Mutations of a minibinder against a DUF86 domain-containing protein

The target was a DUF86 domain-containing protein from Gammaproteobacteria, represented by this sequence, which may be a single domain: MSRLSSASHLALCASQLQDASKWLQRSFEQCLPIDVAKPLTAEQYDALENLSSRFARVVDILINKLYRAIDAAELLEAGSLIDTINRAVKKGLLEDNQTARTLKDIRNEIVHEYVVENLKNLQLEILRYTTILLELVKVALSYIDDNKLTQHSD

Its binding site was a largely helical surface with exposed hydrophobic side chains, flanked by loops bearing acidic residues. The starting design was an 87-residue minibinder: SKKFEKLSEKEAEVMKKLFEALLLVAIAANKTKGDEELKKQYLKLVDEIVEGAKKYILEESGKDLNSFKYRSVLHAADIVKKLIENQ

In silico complex, binder last:
């Protein structure tokens, strides 16, 4: 059996995003009450690490895979990442291009320059953008369902 | 267009401050240790923060309540209330 349809690929991406966002939500709840102005326990550092890693994973799935898969399921020509983000804004999946750039910048900070002290300094931005990111996931999954993009007309 | 950019920046800053207030409540509430009167005070404070965010969106820009920044404040508030209730 082949998974060649755009609808099947989108369904896989949506399933991966939904799973990753559940784990991100869990890390968010664990980190929200951490007071980073105080010395942190090893368990608190572990929780911040999980939050950061799961944030980056959800950004990668949403920005780099899911929006492109939505375009493909809507039979739009493949384009650059910038084209994909512009379309996502026009569809109401994303408020503006700056939000996408900020998510990618935080993701890059997490994966490219990782120092324990930076993790404490980044916590406010990661937490704030986690709530925005989870709302973007919710909107994208609702868009897919409302437009029946994973349904086959078989 | 610069005027709309300035209003958008002001909205983003207000929502950021309200989110930061929720974080302070979450940190403080982690220390309630079953004090039911203090829990009620923190739950009321969360409700007041949410009402402040709602009032700002409706009064300042005419934007509807579907903005991502406002909904992120609601999401955080729900989690903070859960944290308070579970102490």
């Amino acid at each position: 059996m082949s998974r060649l349809s755009s609808a099947s690929h989108l369904a896989l991406c949506a399933s991966q995003l939904q799973d990753a966002s559940k784990w991100l939500q869990r890390s968010f709840e664990q980190c929200l009450p951490i007071d980073v102005a105080k010395p942190l326990t090893a368990e608190q550092y572990d929780a911040l690490e999980n939050l950061s890693s799961r944030f980056a994973r959800v950004v990668d799935i949403l920005i780099n895979k899911l929006y492109r898969a939505i375009d493909a399921a809507e039979l739009l020509e493949a384009g650059s990442l910038i084209d994909t983000i512009n379309r996502a804004v026009k569809k109401g999946l994303l408020e503006d291009n700056q939000t996408a750039r900020t998510l990618k910048d935080i993701r890059n900070e997490i994966v490219h320059e990782y120092v324990v002290e930076n993790l404490k300094n980044l916590q406010l931005e990661i937490l704030r953008y986690t709530t925005i990111l989870l709302e973007l996931v919710k909107v994208a999954l609702s868009y897919i369902d409302d437009n029946k993009l994973t349904q086959h007309s078989d | 267009s610069k005027k709309f950019e300035k209003l958008s920046e002001k909205e983003a800053e207000v929502m950021k401050k309200l989110f930061e207030a929720l974080l302070l409540v979450a940190i403080a509430a982690n220390k309630t240790k079953g004090d039911e009167e203090l829990k009620k005070q923190y739950l009321k404070l969360v409700d007041e923060i949410v009402e402040g965010a709602k009032k700002y969106i409706l009064e300042e820009s005419g934007k509807d309540l579907n903005s991502f920044k406002y909904r992120s404040v609601l999401h955080a508030a729900d989690i903070v209330k859960k944290l308070i209730e579970n102490q």

The binder's first and third helices lay across target Phe28, Leu32, Thr131 and Ile132, reaching Asp35 on one side and Glu95 on the other. All structures and changes in binding were computed predictions of each variant's interface, not measurements. Each round mutated the best design so far, called the incumbent.

Round 1 combined A26L in the first helix with S72Q in the third. Binder Ala26 had rested on target Leu32, and binder Ser72 on target Thr131 and Ile132. Predicted affinity decreased sharply. The variant could not be placed reliably on the target, so no contacts explained the loss, and neither mutation could be blamed individually.

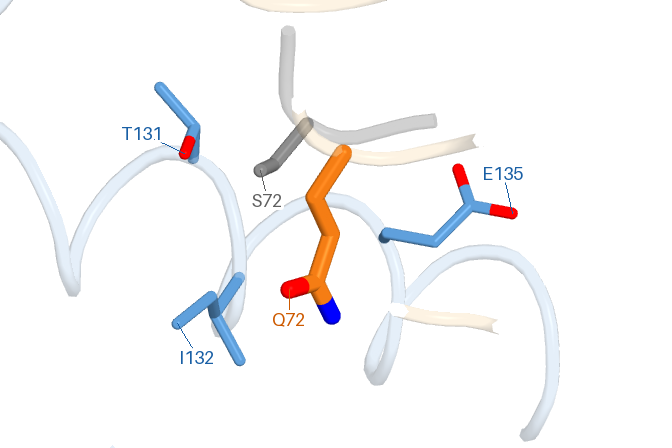
S72Q is shown with the old side chain in gray, the new one in orange, and target Thr131, Ile132 and Glu135 in blue. Each close-up shows one of several predicted models, with close polar atoms joined by dashes; some don't hold up in repeat predictions, and the text doesn't count them.

Round 2 made L23I and I27Y in the first helix, where Leu23 had touched target Leu32, and Ile27 target Pro33 and Asp35. The pair was predicted to be harmless but offered no advantage, and the incumbent stayed. Both new side chains kept the same partners, suggesting that this surface accepted more than one hydrophobic shape.

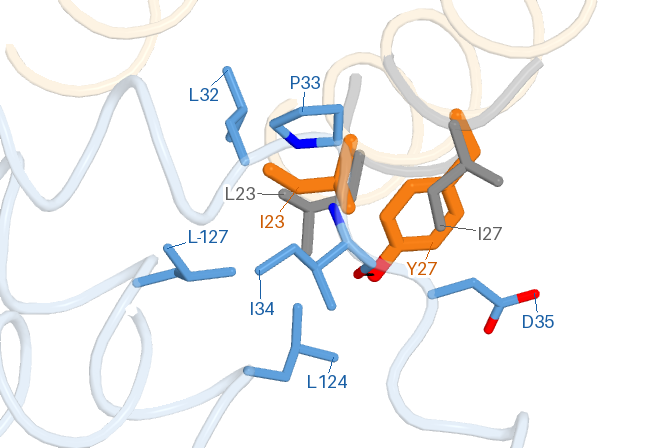
L23I and I27Y are shown with target Leu32, Pro33, Asp35, Leu124 and Leu127.

Round 3 paired F19K with R71K. Binder Phe19, in the first helix, had nestled among target Phe28, Leu127, Arg128 and Thr131, while binder Arg71, in the third, had formed a salt bridge with target Glu135. The variant was expected to be a far weaker binder, and no dependable complex emerged. Putting a charge into a largely hydrophobic patch was a plausible cause, although the two mutations were not separated.

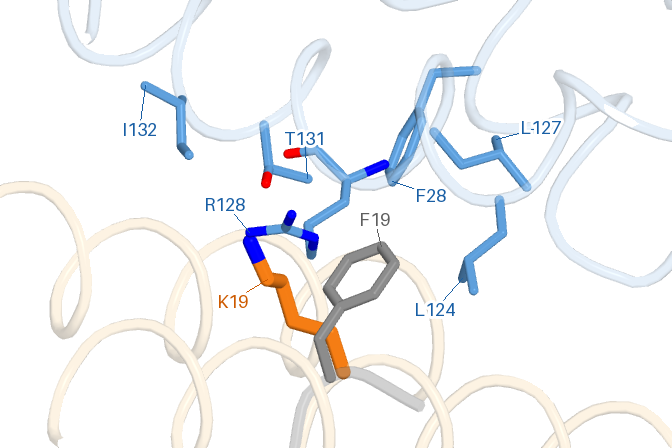
F19K is shown with the variant overlaid on the earlier design's pose, beside target Phe28, Leu127, Arg128 and Thr131.

Round 4 introduced K63A in a binder loop, where the lysine had only grazed target Glu95. Predicted affinity was essentially unchanged, and the mutation was not kept. The alanine made no lasting contact, so the lysine had probably contributed little.

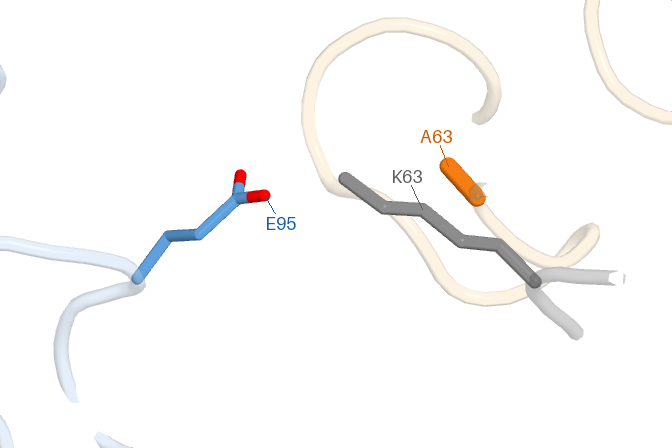
K63A is shown with target Glu95.

Round 5 tested E20L, at a first-helix glutamate with no consistent target partner. The mutation was predicted to be harmless, without displacing the incumbent. Leucine did not engage the target either, which likely explained why exchanging a charge for a hydrophobic group mattered so little.

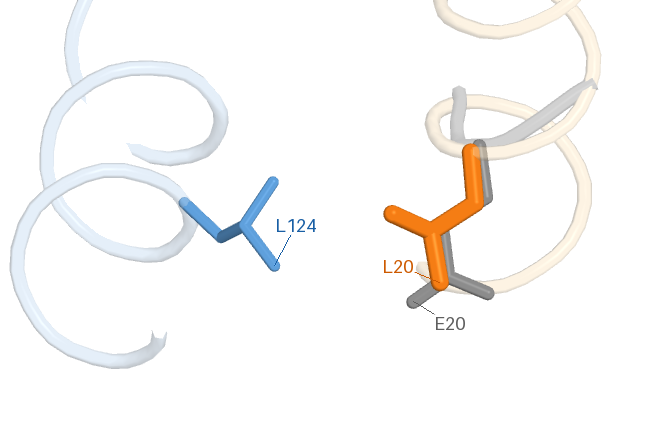
E20L is shown with target Leu124.

Round 6 made I27E, replacing the isoleucine that lay against the target loop at Pro33 and Asp35. Predicted affinity decreased. The glutamate lost the proline contact and sat close to Asp35, so repulsion between carboxylates had probably replaced useful nonpolar packing.

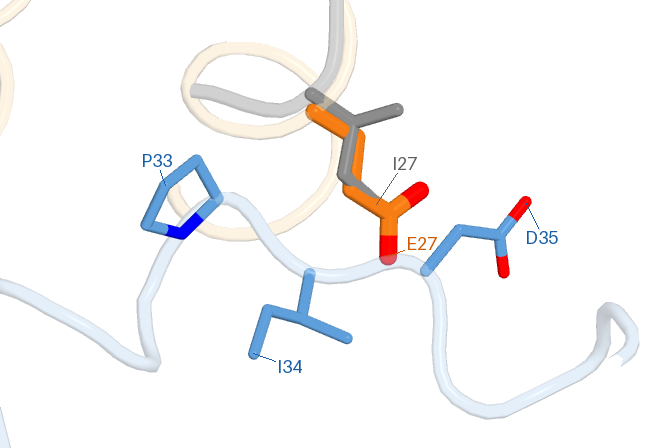
I27E is shown with target Pro33, Ile34 and Asp35.

Round 7 combined A26V and S72H, at the small residues facing target Leu32 and target Thr131 and Ile132, respectively. The variant was expected to bind about as well as the incumbent and was set aside. The valine reached target Pro33 as well as Leu32, and the histidine kept the serine's partners while hydrogen bonding to Thr131. Both positions apparently had room to grow, so added bulk alone did not explain round 1.

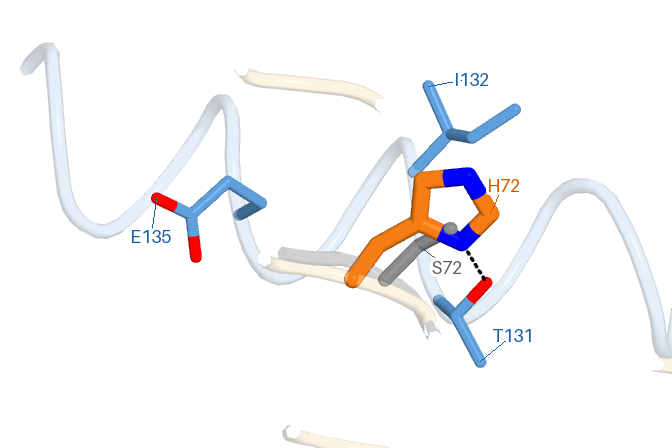
S72H is shown with target Thr131, Ile132 and Glu135.

Round 8 introduced K69H in the third helix, where the lysine had formed a salt bridge with target Glu95. The mutation was predicted to be helpful and was carried forward. The histidine hydrogen bonded to target Arg128. Elsewhere, binder Phe4 met target Val139 and binder Lys6 formed a salt bridge with target Asp96, although binder Phe19 lost target Phe28. A mostly neutral imidazole may have suited the neighborhood of an arginine better than a positive lysine did.

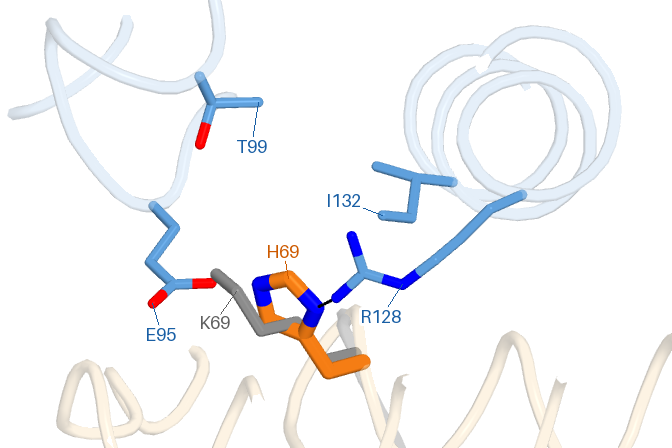
K69H is shown with target Glu95, Thr99, Arg128 and Ile132.

Round 9 made F68L at the adjacent position, whose ring had pressed against target Leu94, Glu95, Glu135 and Leu136. Predicted affinity increased greatly, and this variant became the incumbent. The leucine contacted target Glu95, Ile132 and Leu136. Binder Ser72 gained a hydrogen bond to target Thr131, and the first helix added contacts with target Pro33 and Ile34. A smaller but still hydrophobic side chain probably let both helices settle more snugly.

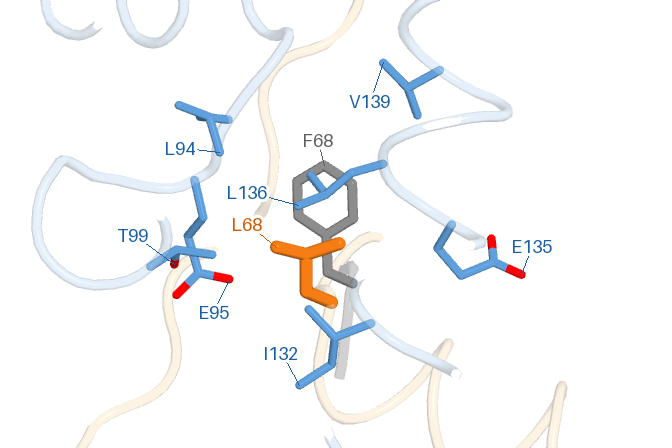
F68L is shown with target Leu94, Glu95, Ile132, Glu135 and Leu136.

Round 10 combined K3M with L68T. Lys3, in the binder's N-terminal loop, had brushed target Val89, Lys90 and Gly92, and binder Leu68 had sat against target Glu95, Ile132 and Leu136. The result was expected to be a weaker binder. The methionine touched target Gly92, while the threonine hydrogen bonded to target Glu95 and kept Ile132 but lost Leu136. Polar bonds may not have repaid the lost hydrophobic contact, though K3M could also have contributed.

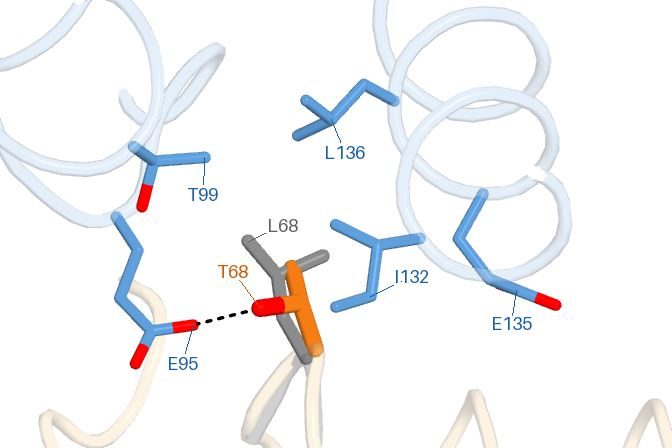
L68T is shown with target Glu95, Ile132 and Leu136.

Round 11 changed the same leucine, between target Glu95, Ile132 and Leu136, through L68Y alone. This was predicted to be harmful. The tyrosine retained those partners, added target Leu94 and Thr99, and hydrogen bonded to the Glu95 backbone, but binder Phe4, Lys6 and Ile27 each lost packing. As with phenylalanine, an aromatic ring here seemed to make local contacts at the expense of the wider fit.

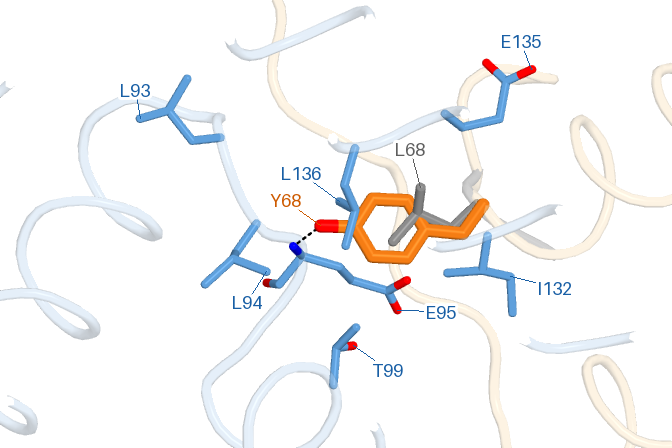
L68Y is shown with target Leu94, Glu95, Thr99, Ile132 and Leu136.

Round 12 tested A76V in the third helix, where the alanine had only just reached target Leu32 and Thr131. Predicted affinity hardly moved, and the incumbent was retained. The valine packed against target Phe28 and Leu32, but binder Ile27, Asn30 and Val80 gave up contacts, perhaps cancelling the gain.

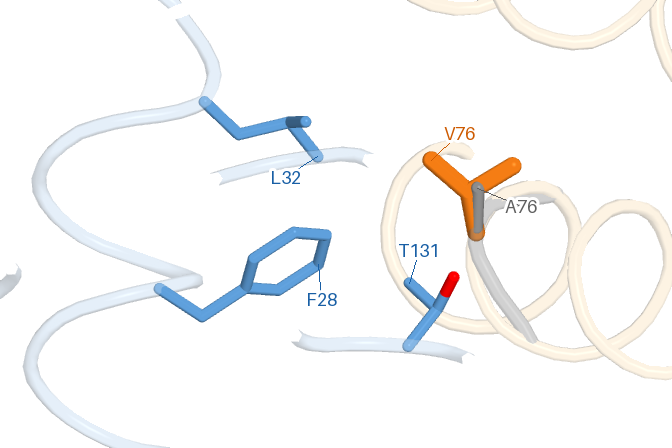
A76V is shown with target Phe28, Leu32 and Thr131.

Round 13 paired L68Y with S72Y, replacing both the leucine beside target Ile132 and Leu136 and the serine bonded to target Thr131. The combination was predicted to be very harmful. Binder Tyr68 hydrogen bonded to target Glu95 and Thr99, while binder Tyr72 lay on target Arg128, Thr131 and Ile132 without the serine's bond. Binder Lys16 also came near the like charge of target Arg128. Since L68Y alone had cost less, S72Y appeared to add to the damage, possibly because two large rings crowded the helix face.

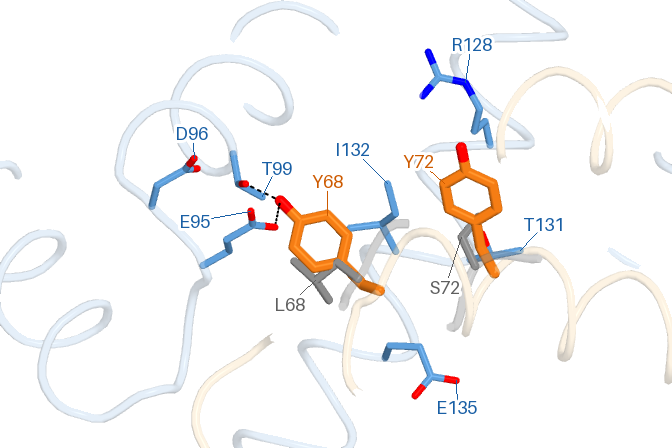
L68Y and S72Y are shown with target Glu95, Thr99, Arg128, Thr131 and Ile132.

Round 14 introduced F4D in the N-terminal loop, where the phenylalanine had covered target Leu94, Glu95, Leu136 and Val139. Predicted affinity decreased steeply. The aspartate found no stable partner, and binder Lys6 lost its packing and its salt bridge with target Asp96. The ring had probably anchored this loop, a role ill suited to a short acid near hydrophobic and acidic residues.

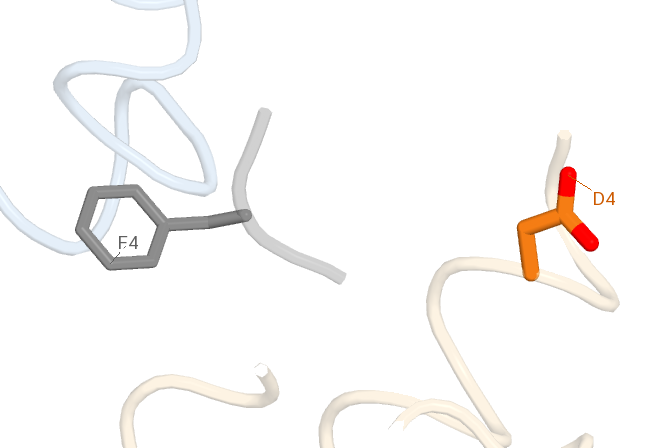
F4D is shown with the old binder overlaid on the new pose, and no target residue near enough to draw.

Round 15 made A26F, at the alanine resting on target Leu32. The mutation was predicted to be harmless, with no gain, and was not adopted. The ring spanned target Leu32 and Pro33, while binder Leu23 and Ile27 lost contacts, suggesting that packing had merely been redistributed.

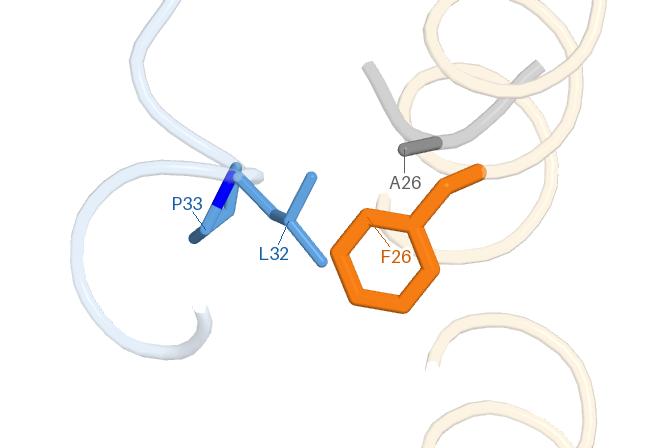
A26F is shown with target Leu32 and Pro33.

Round 16 tried A26S at the same contact with target Leu32. Neither a stronger nor a weaker binder was expected, and the alanine stayed. The serine kept the contact and hydrogen bonded to the Leu32 backbone. That bond may only have repaid the cost of taking a hydroxyl out of water.

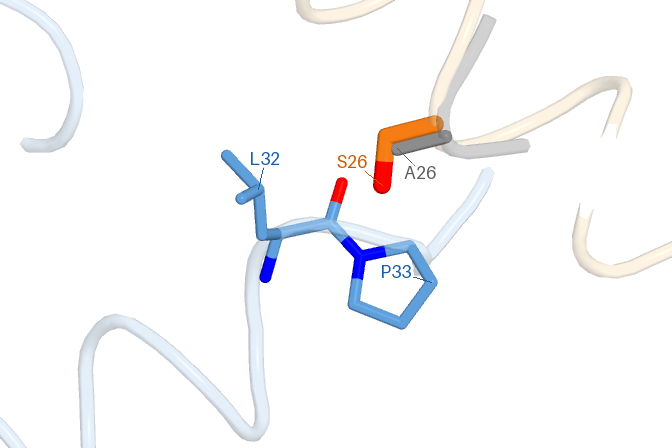
A26S is shown with target Leu32 and Pro33.

Round 17 combined L23V in the first helix with I79T in the third. The leucine had touched target Leu32 and Leu127, and the isoleucine target Phe28, Glu29 and Leu32. The variant was expected to be a stronger binder, and both mutations were kept. The valine packed against target Leu124 and Leu127, the threonine kept the isoleucine's partners while hydrogen bonding to target Gln25, and binder Lys31 gained a salt bridge with target Asp35. Threonine's methyl and hydroxyl plausibly suited this partly polar patch, but neither mutation could be credited alone.

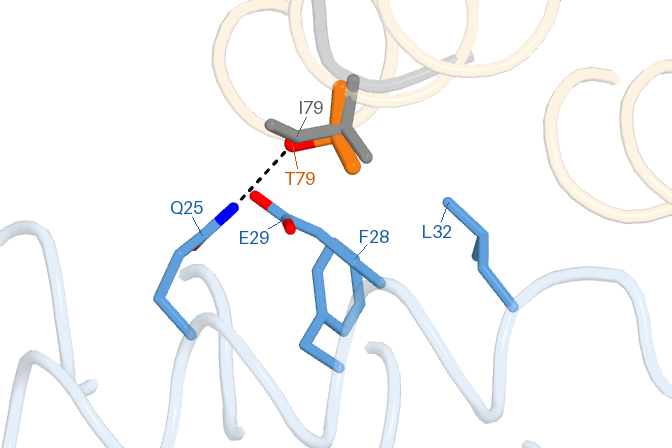
I79T is shown with target Gln25, Phe28, Glu29 and Leu32.

The best design overall carried L23V, F68L, K69H and I79T, and was expected to be a far stronger binder than the start, with a confidently modelled interface. Its sequence was: SKKFEKLSEKEAEVMKKLFEALVLVAIAANKTKGDEELKKQYLKLVDEIVEGAKKYILEESGKDLNSLHYRSVLHAADTVKKLIENQ

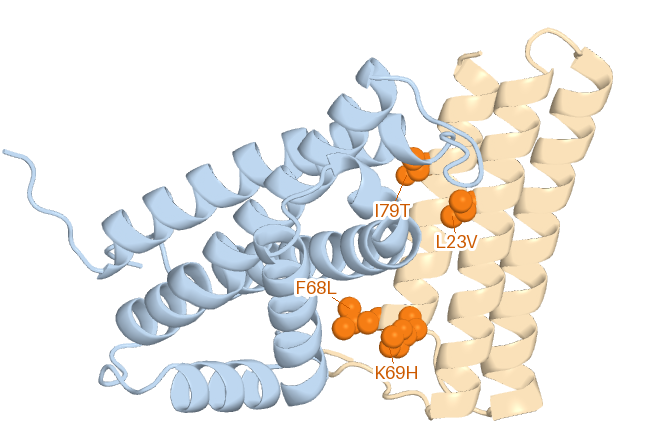
The final complex is shown with the target in pale blue, the binder in pale orange, and side chains differing from the start as orange spheres.

Taken together, the predictions favored hydrophobic anchors bordered by well-matched polar groups. Binder position 68 did best with leucine, a medium-sized aliphatic residue, against target Ile132 and Leu136. Binder Phe4 supplied a ring for target Leu94, Leu136 and Val139, and binder Phe19 probably did the same around target Leu127 and Thr131. Among polar residues, the favored binder placed His69 against target Arg128 and the small Ser72 against target Thr131, with Lys6, Lys31 and Arg71 meeting target Asp96, Asp35 and Glu135, respectively. Binder Val23 and Thr79 were favored as a pair, and position 27 suited an uncharged side chain able to cover target Pro33.

The predictions disfavored acids at binder positions 4 and 27 and aromatic rings at 68, especially tyrosine at both 68 and 72. They also disfavored the pairs A26L with S72Q, F19K with R71K, and K3M with L68T. The single mutations at positions 20, 26, 63 and 76 made little difference. Extra local contacts did not by themselves raise predicted affinity, and the largest gain came from a smaller side chain that appeared to let the rest of the binder fit.